# Tuning a helical minibinder against shikimate kinase

The target is shikimate kinase from a Thermoleophilia bacterium: MGWVVLTGYMGSGKSTLGPRLAERLGRPFLDSDAEIEAQAELDIPRIFATKGELWFRRTEERVIREIVGSEPAGVLSIGGGAMERDRTRDLLGRTAHVAWLKVDPQTLWGRVADSDRPLATSEGRFIRRYEERIPNYEAGSHVTIDADRPLDEVLTALVDWATAATAEA

The starting design is a 64-residue minibinder: MTKEEEFKEFMKVFNAFLKDAKNKKIRRKLKRMMKRFGKNLKEFPPEIQEKIEQIADFFDAIYL

Computed backbone of the complex, before any changes:
């Protein structure tokens, strides 16, 4: 048993796939960013502006620890930068089932052009930061899921993996 | 609009975003302004270039 955790870069599909996976498994869904905002009573941009990134990453670790230590276990989507913190990766590796939703960075860049989120100023900056994160996504994940496919195919792969991973012998 | 005036307008929108980060109108306006800044960065005075890069780093930290 245990929490199923989705990680990945901006545009990887965590916010769409997470709730759908939870529904398919018959389990609760949580989003760590939403939980952080609820506890802080501030939107994440305001948290960064007033308290800084280090404070946010420590809070993110604490919130994730609270969630994955709770019952009933469900599906948790975490922020794209959560794996940058060694303590968060170590925690999740020991206590949860982590899937990295991997997408080619050019495809991710194309997807973010269709969103209303403020973005980095260039494709080059976007890709460079993704490349910096790859080692931590790899190190922190139990499975890598090819998310360069139609959403239904990705969801099927996630359901198959999560069902096997959370099965009790 | 001068580059200095363009940056002042951007800062007003950015501050409005910090107060209401889920506002779709503000987010679209910021996205449009940041895209334009990326294309024309070298046209700004050096001290404004530096501030634009700091704000880009802020968005990267939040969203990526």
């Amino acid at each position: 048993m245990g929490w199923v955790v989705l990680t990945g870069y901006m545009g990887s599909g965590k916010s769409t796939l997470g709730p759908r996976l939870a529904e398919r498994l018959g389990r609760p869904f949580l989003d760590s960013d939403a939980e952080i905002e609820a506890q802080a009573e501030l939107d994440i941009p305001r948290i960064f502006a007033t308290k800084g990134e280090l404070w946010f990453r420590r809070t993110e670790e604490r919130v994730i620890r609270e969630i994955v230590g709770s019952e009933p276990a469900g599906v948790l989507s975490i922020g794209g930068g959560a794996m940058e913190r060694d303590r968060t990766r170590d925690l999740l590796g020991r206590t949860a089932h982590v899937a990295w939703l991997k997408v080619d960075p050019q495809t991710l860049w194309g997807r973010v052009a269709d969103s209303d989120r403020p973005l980095a100023t260039s494709e080059g900056r976007f890709i460079r930061r993704y490349e910096e994160r790859i080692p931590n996504y790899e190190a922190g994940s139990h499975v890598t899921i090819d998310a360069d496919r139609p959403l239904d195919e990705v969801l099927t792969a996630l359901v198959d993996w999560a069902t096997a991973a959370t099965a009790e012998a | 609009m001068t580059k200095e005036e363009e940056f002042k307008e951007f800062m007003k929108v950015f501050n409005a975003f910090l107060k209401d980060a889920k506002n779709k109108k503000i987010r679209r306006k910021l996205k449009r302004m940041m895209k334009r800044f990326g294309k024309n960065l070298k046209e700004f005075p050096p001290e404004i270039q530096e501030k634009i890069e700091q704000i880009a780093d802020f968005f990267d930290a939040i969203y990526l």

The binder's three helices meet a site with several parts. One target helix presents Pro45, Arg46, Phe48 and Ala49, with acidic Glu37 and Asp43 nearby. A loop from Ser115 to Thr121 offers backbone groups and the ring of Pro118. The binder's C-terminal end lies near target Tyr9, Met10 and Phe126, beside Arg125, Arg129 and Arg133. All structures and outcomes here are model predictions, untested by experiment.

## Round 1: F59L and I62V

Together, F59L and I62V are expected to help. In the binder's third helix, Leu59 only grazes target Pro118 and Leu119, where Phe59 rested, while Val62 keeps isoleucine's contacts with Pro45 and Phe48. Elsewhere, binder Lys31 reaches Pro118 but loses its hydrogen bond to the Val112 backbone, and binder Asp60 loses Arg129. Smaller side chains may let the helix settle better, though the contacts offer no clear explanation. This becomes the running best.

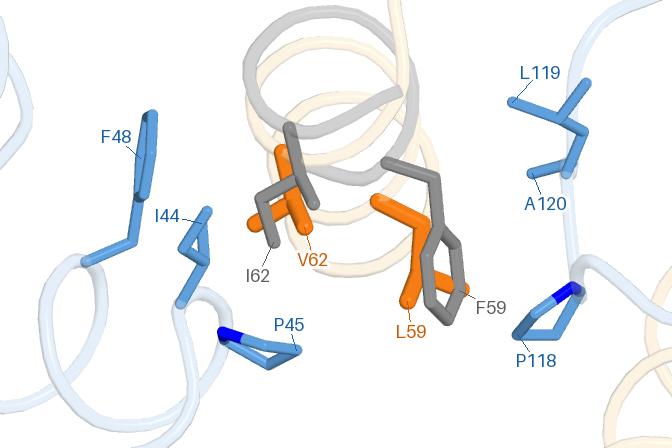
I62V and F59L near target Pro45, Phe48, Pro118 and Leu119, with old side chains gray, new ones orange and target residues blue. These views use one predicted model apiece and draw its polar contacts as dashes; some don't hold up in repeat predictions, and the text doesn't count them.

## Round 2: L18Q and M34W

L18Q with M34W is predicted to be strongly deleterious. Leu18, in the binder's first helix, covers target Pro45 and Ala49 and makes a backbone hydrogen bond to Arg46; glutamine merely brushes Arg46 and Ala49. In the second helix, Trp34 engages Ala120 more than methionine did, hydrogen bonding to its backbone, but binder Ala21, Lys31 and Tyr63 each lose contact elsewhere. Both lost hydrophobic cover and added bulk could contribute.

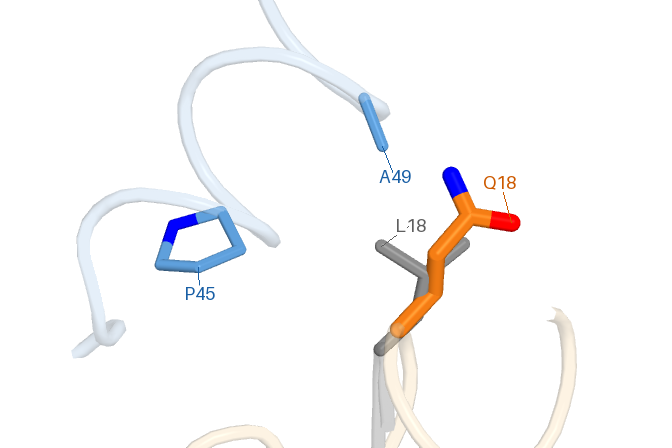
L18Q beside target Pro45 and Ala49.

## Round 3: A61F and L64Q

With A61F and L64Q, the design is expected to be a much weaker binder. Binder Ala61 sits against target Phe48, whereas phenylalanine lies against Glu53 instead. The terminal Leu64 nestles among target Tyr9, Met10, Leu119, Phe126 and Arg129; glutamine retains only Arg133, with which it hydrogen bonds. Both replacements give up nonpolar contacts, which probably accounts for the loss.

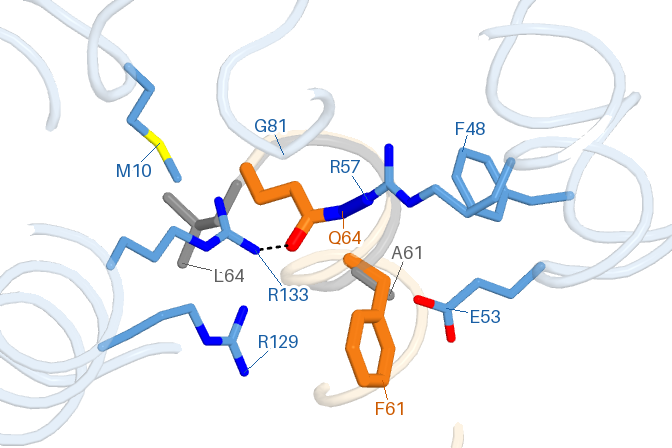
L64Q and A61F with target Met10, Phe48, Glu53, Arg129 and Arg133.

## Round 4: K19E and F58L

The pairing of K19E and F58L is predicted to be beneficial. Binder Lys19 puts a positive charge at the edge of target Arg46, and glutamate turns that encounter into a salt bridge. Leu58 stays against Phe48 and Ala49, giving up phenylalanine's contact with Pro45. Binder Leu18 also settles against Arg46, and Lys22 gains a salt bridge to Asp43. Better charge matching is a plausible cause, although the two replacements are not separated. Both enter the running best.

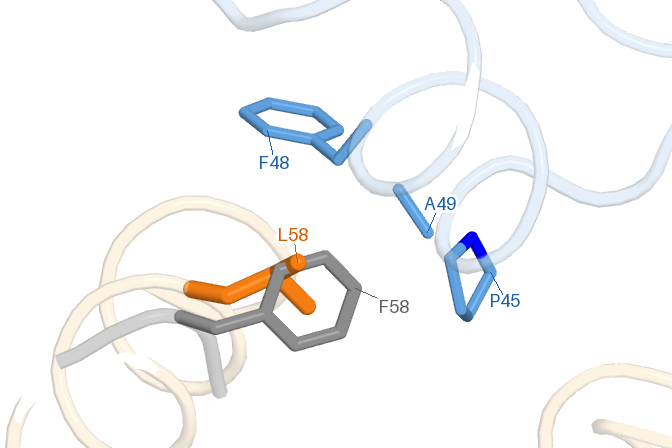
F58L against target Pro45, Phe48 and Ala49.

## Round 5: A21R and M34F

A21R and M34F are expected to hurt badly. The variant cannot be placed reliably on the target, so there are no new contacts to read. In the running best, Ala21 sits in a binder loop against target Asp43 and Pro45, and Met34 touches Ala120. Arginine might seem a natural partner for Asp43, but either larger side chain may lack room.

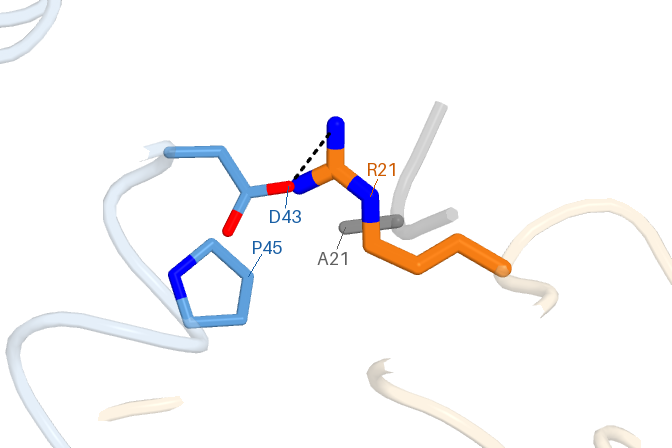
A21R near target Asp43 and Pro45.

## Round 6: L30R and L64A

The variant carrying L30R and L64A is far inferior by the score, and its position on the target is uncertain. Leu30, in the binder's second helix, normally rests on target Pro118, a ring with no charge to complement an arginine. Alanine at 64 removes most of the side chain that reaches target Met10 and Phe126. Either change could undermine the hydrophobic fit.

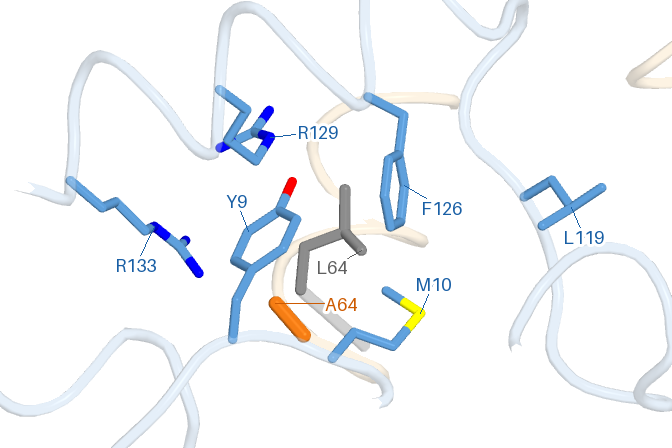
L64A with target Tyr9, Met10, Leu119, Phe126, Arg129 and Arg133.

## Round 7: E19A and L58A

Introducing E19A and L58A is predicted to be highly deleterious. Binder Ala19 cannot form the salt bridge to target Arg46, and Ala58 makes no lasting contact where leucine met Phe48 and Ala49. These losses suggest that at least one of the two side chains matters considerably. Leucine can stand in for phenylalanine at 58, but alanine appears too short.

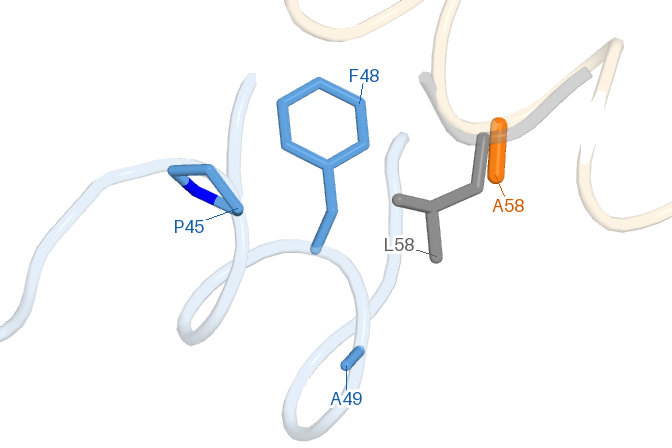
L58A opposite target Pro45, Phe48 and Ala49.

## Round 8: E19L and Y63M

E19L plus Y63M is expected to make a far weaker binder. Leucine at 19 also forfeits the salt bridge to target Arg46. Binder Met63 keeps tyrosine's contacts with Arg117, Pro118 and Leu119 but does not reach Met10. New contacts from binder Arg28 to Asp116, and from Asp60 to the Ala120 backbone, apparently fail to compensate.

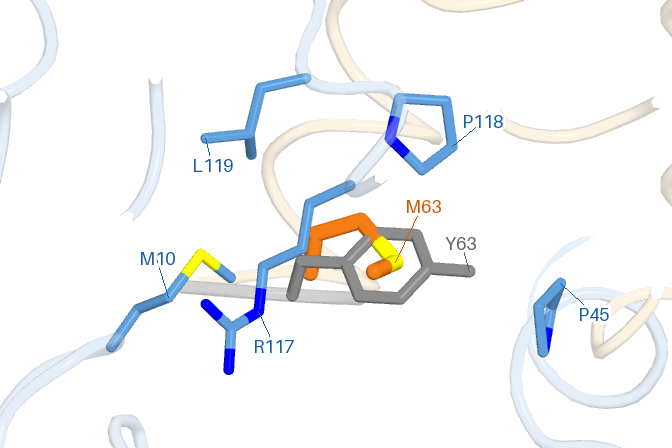
Y63M among target Met10, Arg117, Pro118 and Leu119.

## Round 9: F17I and E19W

F17I and E19W together are expected to hurt severely, and no dependable binding arrangement emerges. In the running best, binder Phe17 spans target Pro45 and Pro118, linking two parts of the site. Aromatic rings stack well against proline, and the shorter, branched isoleucine may not bridge the gap. Tryptophan at 19 also removes the charge facing Arg46, so the cause is ambiguous.

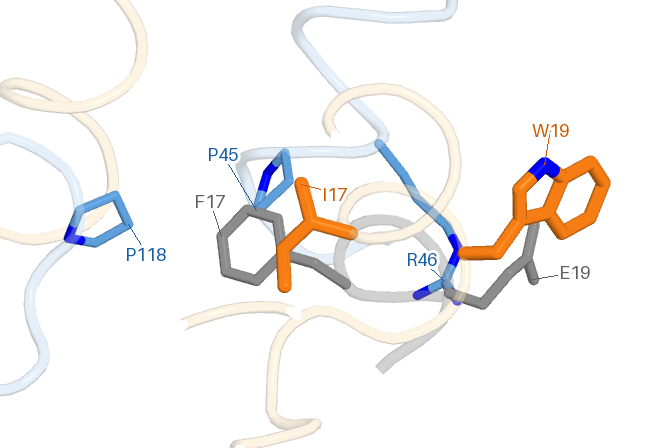
F17I and E19W near target Pro45, Arg46 and Pro118.

## Round 10: K31R and L58Q

By the score, K31R with L58Q is inferior to the running best. Binder Lys31 hydrogen bonds to the backbone of target Ala113 and Ser115; arginine extends this to Val112 and Arg117, while losing contact with Asp116. Gln58 keeps Phe48 but lets go of Ala49. A polar amide on this nonpolar patch may cost more than the added hydrogen bonds return, leaving arginine's own effect unknown.

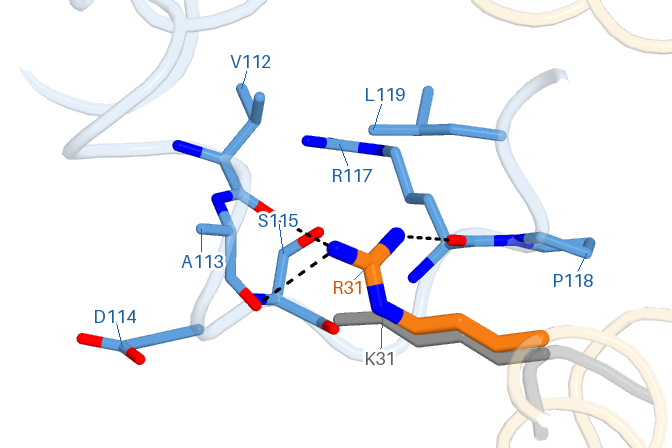
K31R along the target segment from Val112 to Leu119.

## Round 11: M34F and V62I

Combining M34F with V62I is predicted to be very deleterious. The immediate partners are unchanged: target Ala120 for Phe34, and Pro45 and Phe48 for Ile62. Farther away, binder Leu18 loses Arg46, Ala21 loses Asp43 and Lys31 loses Pro118, as though extra bulk shifts the binder. Isoleucine was already present in the starting design, whereas every aromatic tried at 34 accompanies a large setback. That casts suspicion on phenylalanine without isolating it.

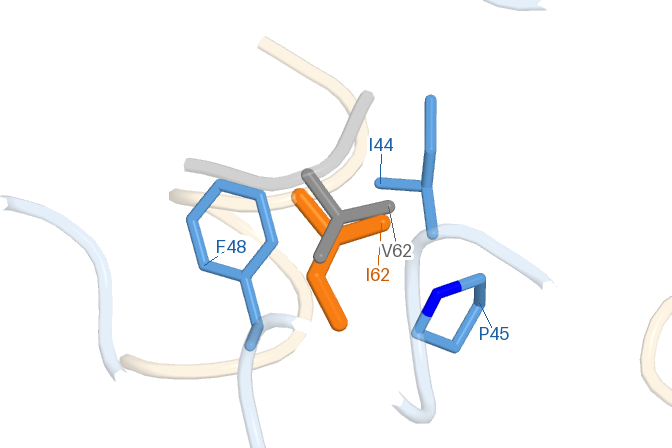
V62I beside target Ile44, Pro45 and Phe48.

## Round 12: L30Y and L64K

With L30Y and L64K, predicted binding is much weaker, and the model finds no trustworthy placement. Tyrosine may be too large where binder Leu30 meets target Pro118. Lysine replaces the hydrophobic Leu64 with a positive charge, probably a poor match for a region bordered by target Arg129 and Arg133.

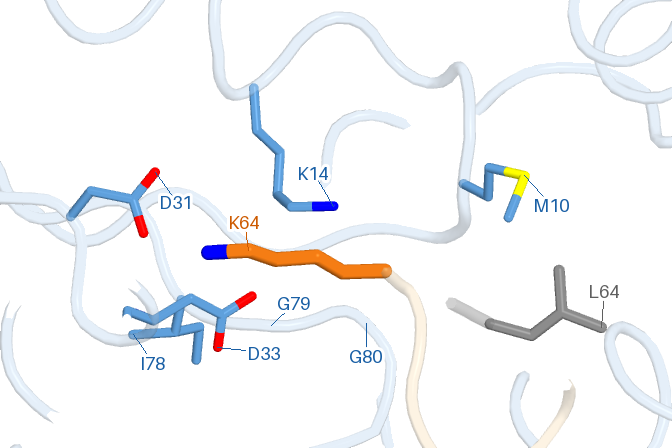
L64K, laid onto the earlier design's pose, with target Met10, Lys14, Asp31, Asp33 and Ile78 to Gly80.

## Round 13: K22Y and L64G

K22Y alongside L64G is expected to hurt greatly. In the binder loop, Tyr22 still touches target Glu37 and Asp43 and hydrogen bonds to Glu37, but lysine's salt bridges to both are gone. Gly64 preserves the backbone hydrogen bond to Arg133 and loses all of leucine's packing. Neutral hydrogen bonds seem insufficient to make up for the missing charge and hydrophobic surface.

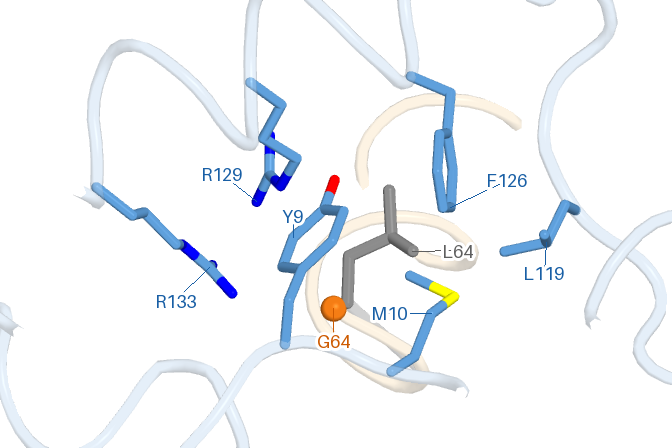
L64G with target Tyr9, Met10, Leu119, Phe126, Arg129 and Arg133.

## Round 14: D57S and V62F

The design with D57S and V62F comes out far inferior by the score. Serine at binder position 57 gives up aspartate's salt bridge to target Arg125. Phe62 meets the same Pro45 and Phe48 as valine, and binder Asp60 gains Ala120, but Leu18 and Ala21 again lose Arg46 and Asp43. The recurrence hints that bulk at 62 displaces the first helix, though the lost charge may also matter.

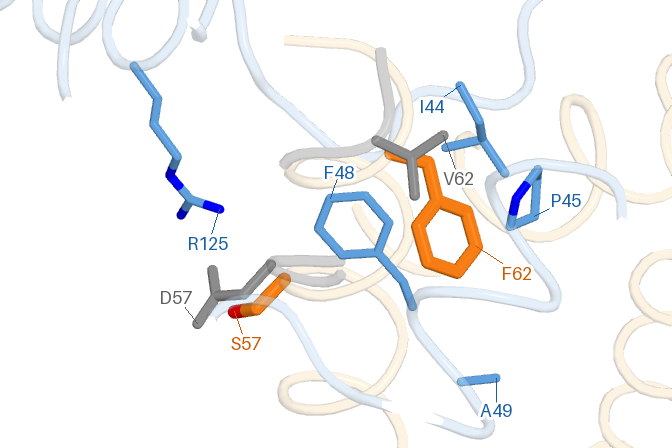
V62F and D57S with target Ile44, Pro45, Phe48, Ala49 and Arg125.

## Round 15: L30M and V62H

L30M and V62H are expected to yield a much weaker binder. Met30 keeps leucine's contact with target Pro118. His62 adds Ile44 to its partners Pro45 and Phe48, and the backbone of binder Ala61 hydrogen bonds to Arg57, yet Leu18 loses Arg46 once more. The contacts explain little of so large a drop, although a polar ring may fit poorly in valine's snug, nonpolar space.

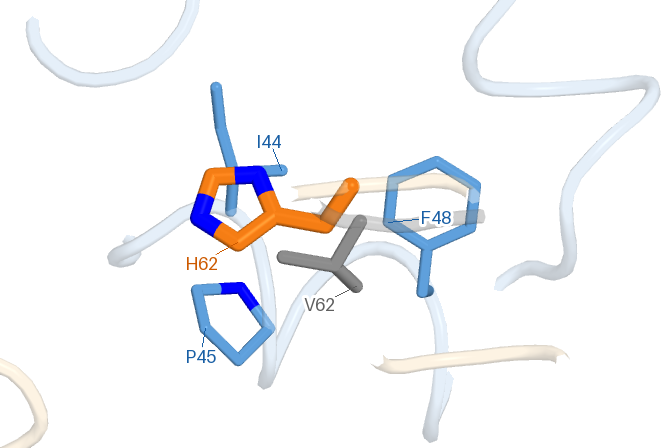
V62H against target Ile44, Pro45 and Phe48.

## Round 16: M34L and D60E

M34L with D60E is expected to help. Binder Leu34 keeps target Ala120 and adds Pro118, extending nonpolar contact without an aromatic's bulk. Asp60 pairs only with Arg125, whereas glutamate, one methylene longer, forms salt bridges to Arg125 and Arg129 and hydrogen bonds to Thr121. Either gain could underlie the improvement, and both replacements are carried into the running best.

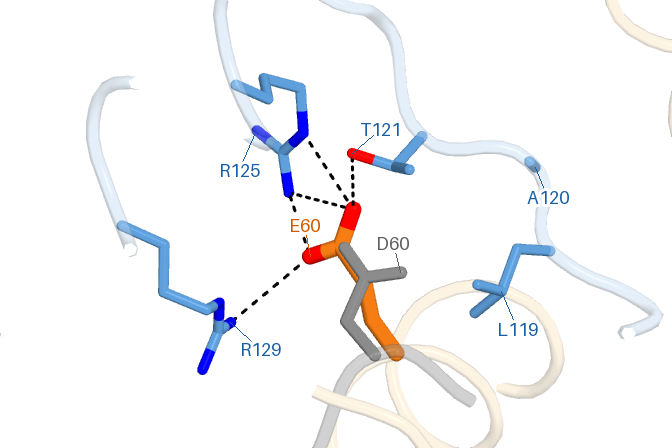
D60E with target Leu119, Ala120, Thr121, Arg125 and Arg129.

## Round 17: A21E and L30W

The combination of A21E and L30W is predicted to be strongly deleterious, leaving the binder without a credible position on the target. Glutamate at 21 would bring a negative charge next to target Asp43, and tryptophan at 30 may crowd Pro118. Since variants with either charge at 21 fare badly, size may matter there, but each also adds an aromatic elsewhere.

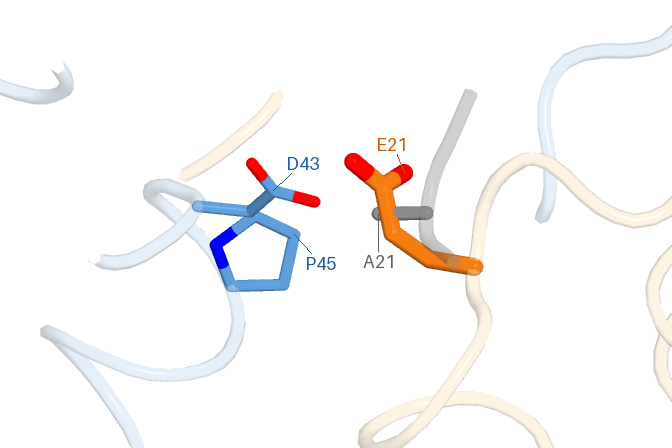
A21E near target Asp43 and Pro45.

## What the predictions favor at this site

The best design overall comes from round 16: MTKEEEFKEFMKVFNAFLEDAKNKKIRRKLKRMLKRFGKNLKEFPPEIQEKIEQIADLLEAVYL

It carries K19E, M34L, F58L, F59L, D60E and I62V. It is far superior to the starting design by the score, and its interface is predicted with confidence.

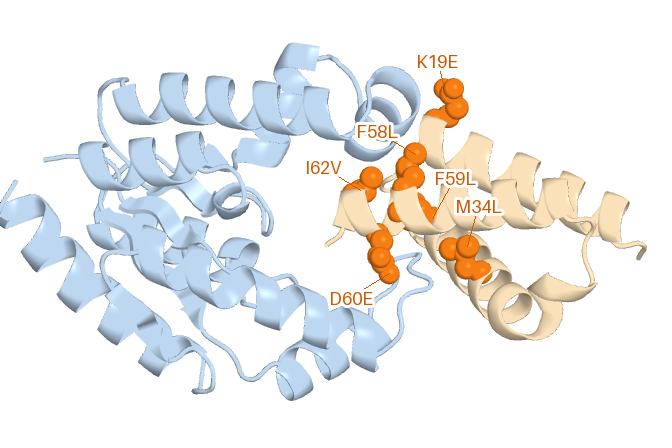
The final complex, with the target pale blue, the binder pale orange and side chains that differ from the start as orange spheres.

Because replacements come in pairs, preferences at single positions remain inferences. The predictions favor close, mostly modest-sized hydrophobic cover of target Pro45, Phe48 and Ala49, supplied by binder Leu18, Ala21, Leu58, Ala61 and Val62. Target Pro118 is well served by binder Leu30 and Leu34, with aromatic Phe17 reaching across to Pro45 and Tyr63 to Met10. A leucine at the binder's C-terminus covers target Met10 and Phe126, and every variant that replaces it fares much worse.

Around this core, the predictions favor complementary charges: binder Glu19 for target Arg46, Lys22 for Glu37 and Asp43, Arg27 for Asp116, and Glu60 for Arg125 and Arg129. Binder Lys31 supplies hydrogen bonds to the backbone of target Ala113 and Ser115.

They argue against aromatics at binder positions 30, 34, 61 and 62, long charged side chains at 21, polar or very short ones at 58 and 64, a polar one at 18, and removal of the acid at 19. Added hydrogen bonds do not appear to repay lost hydrophobic fit on this target.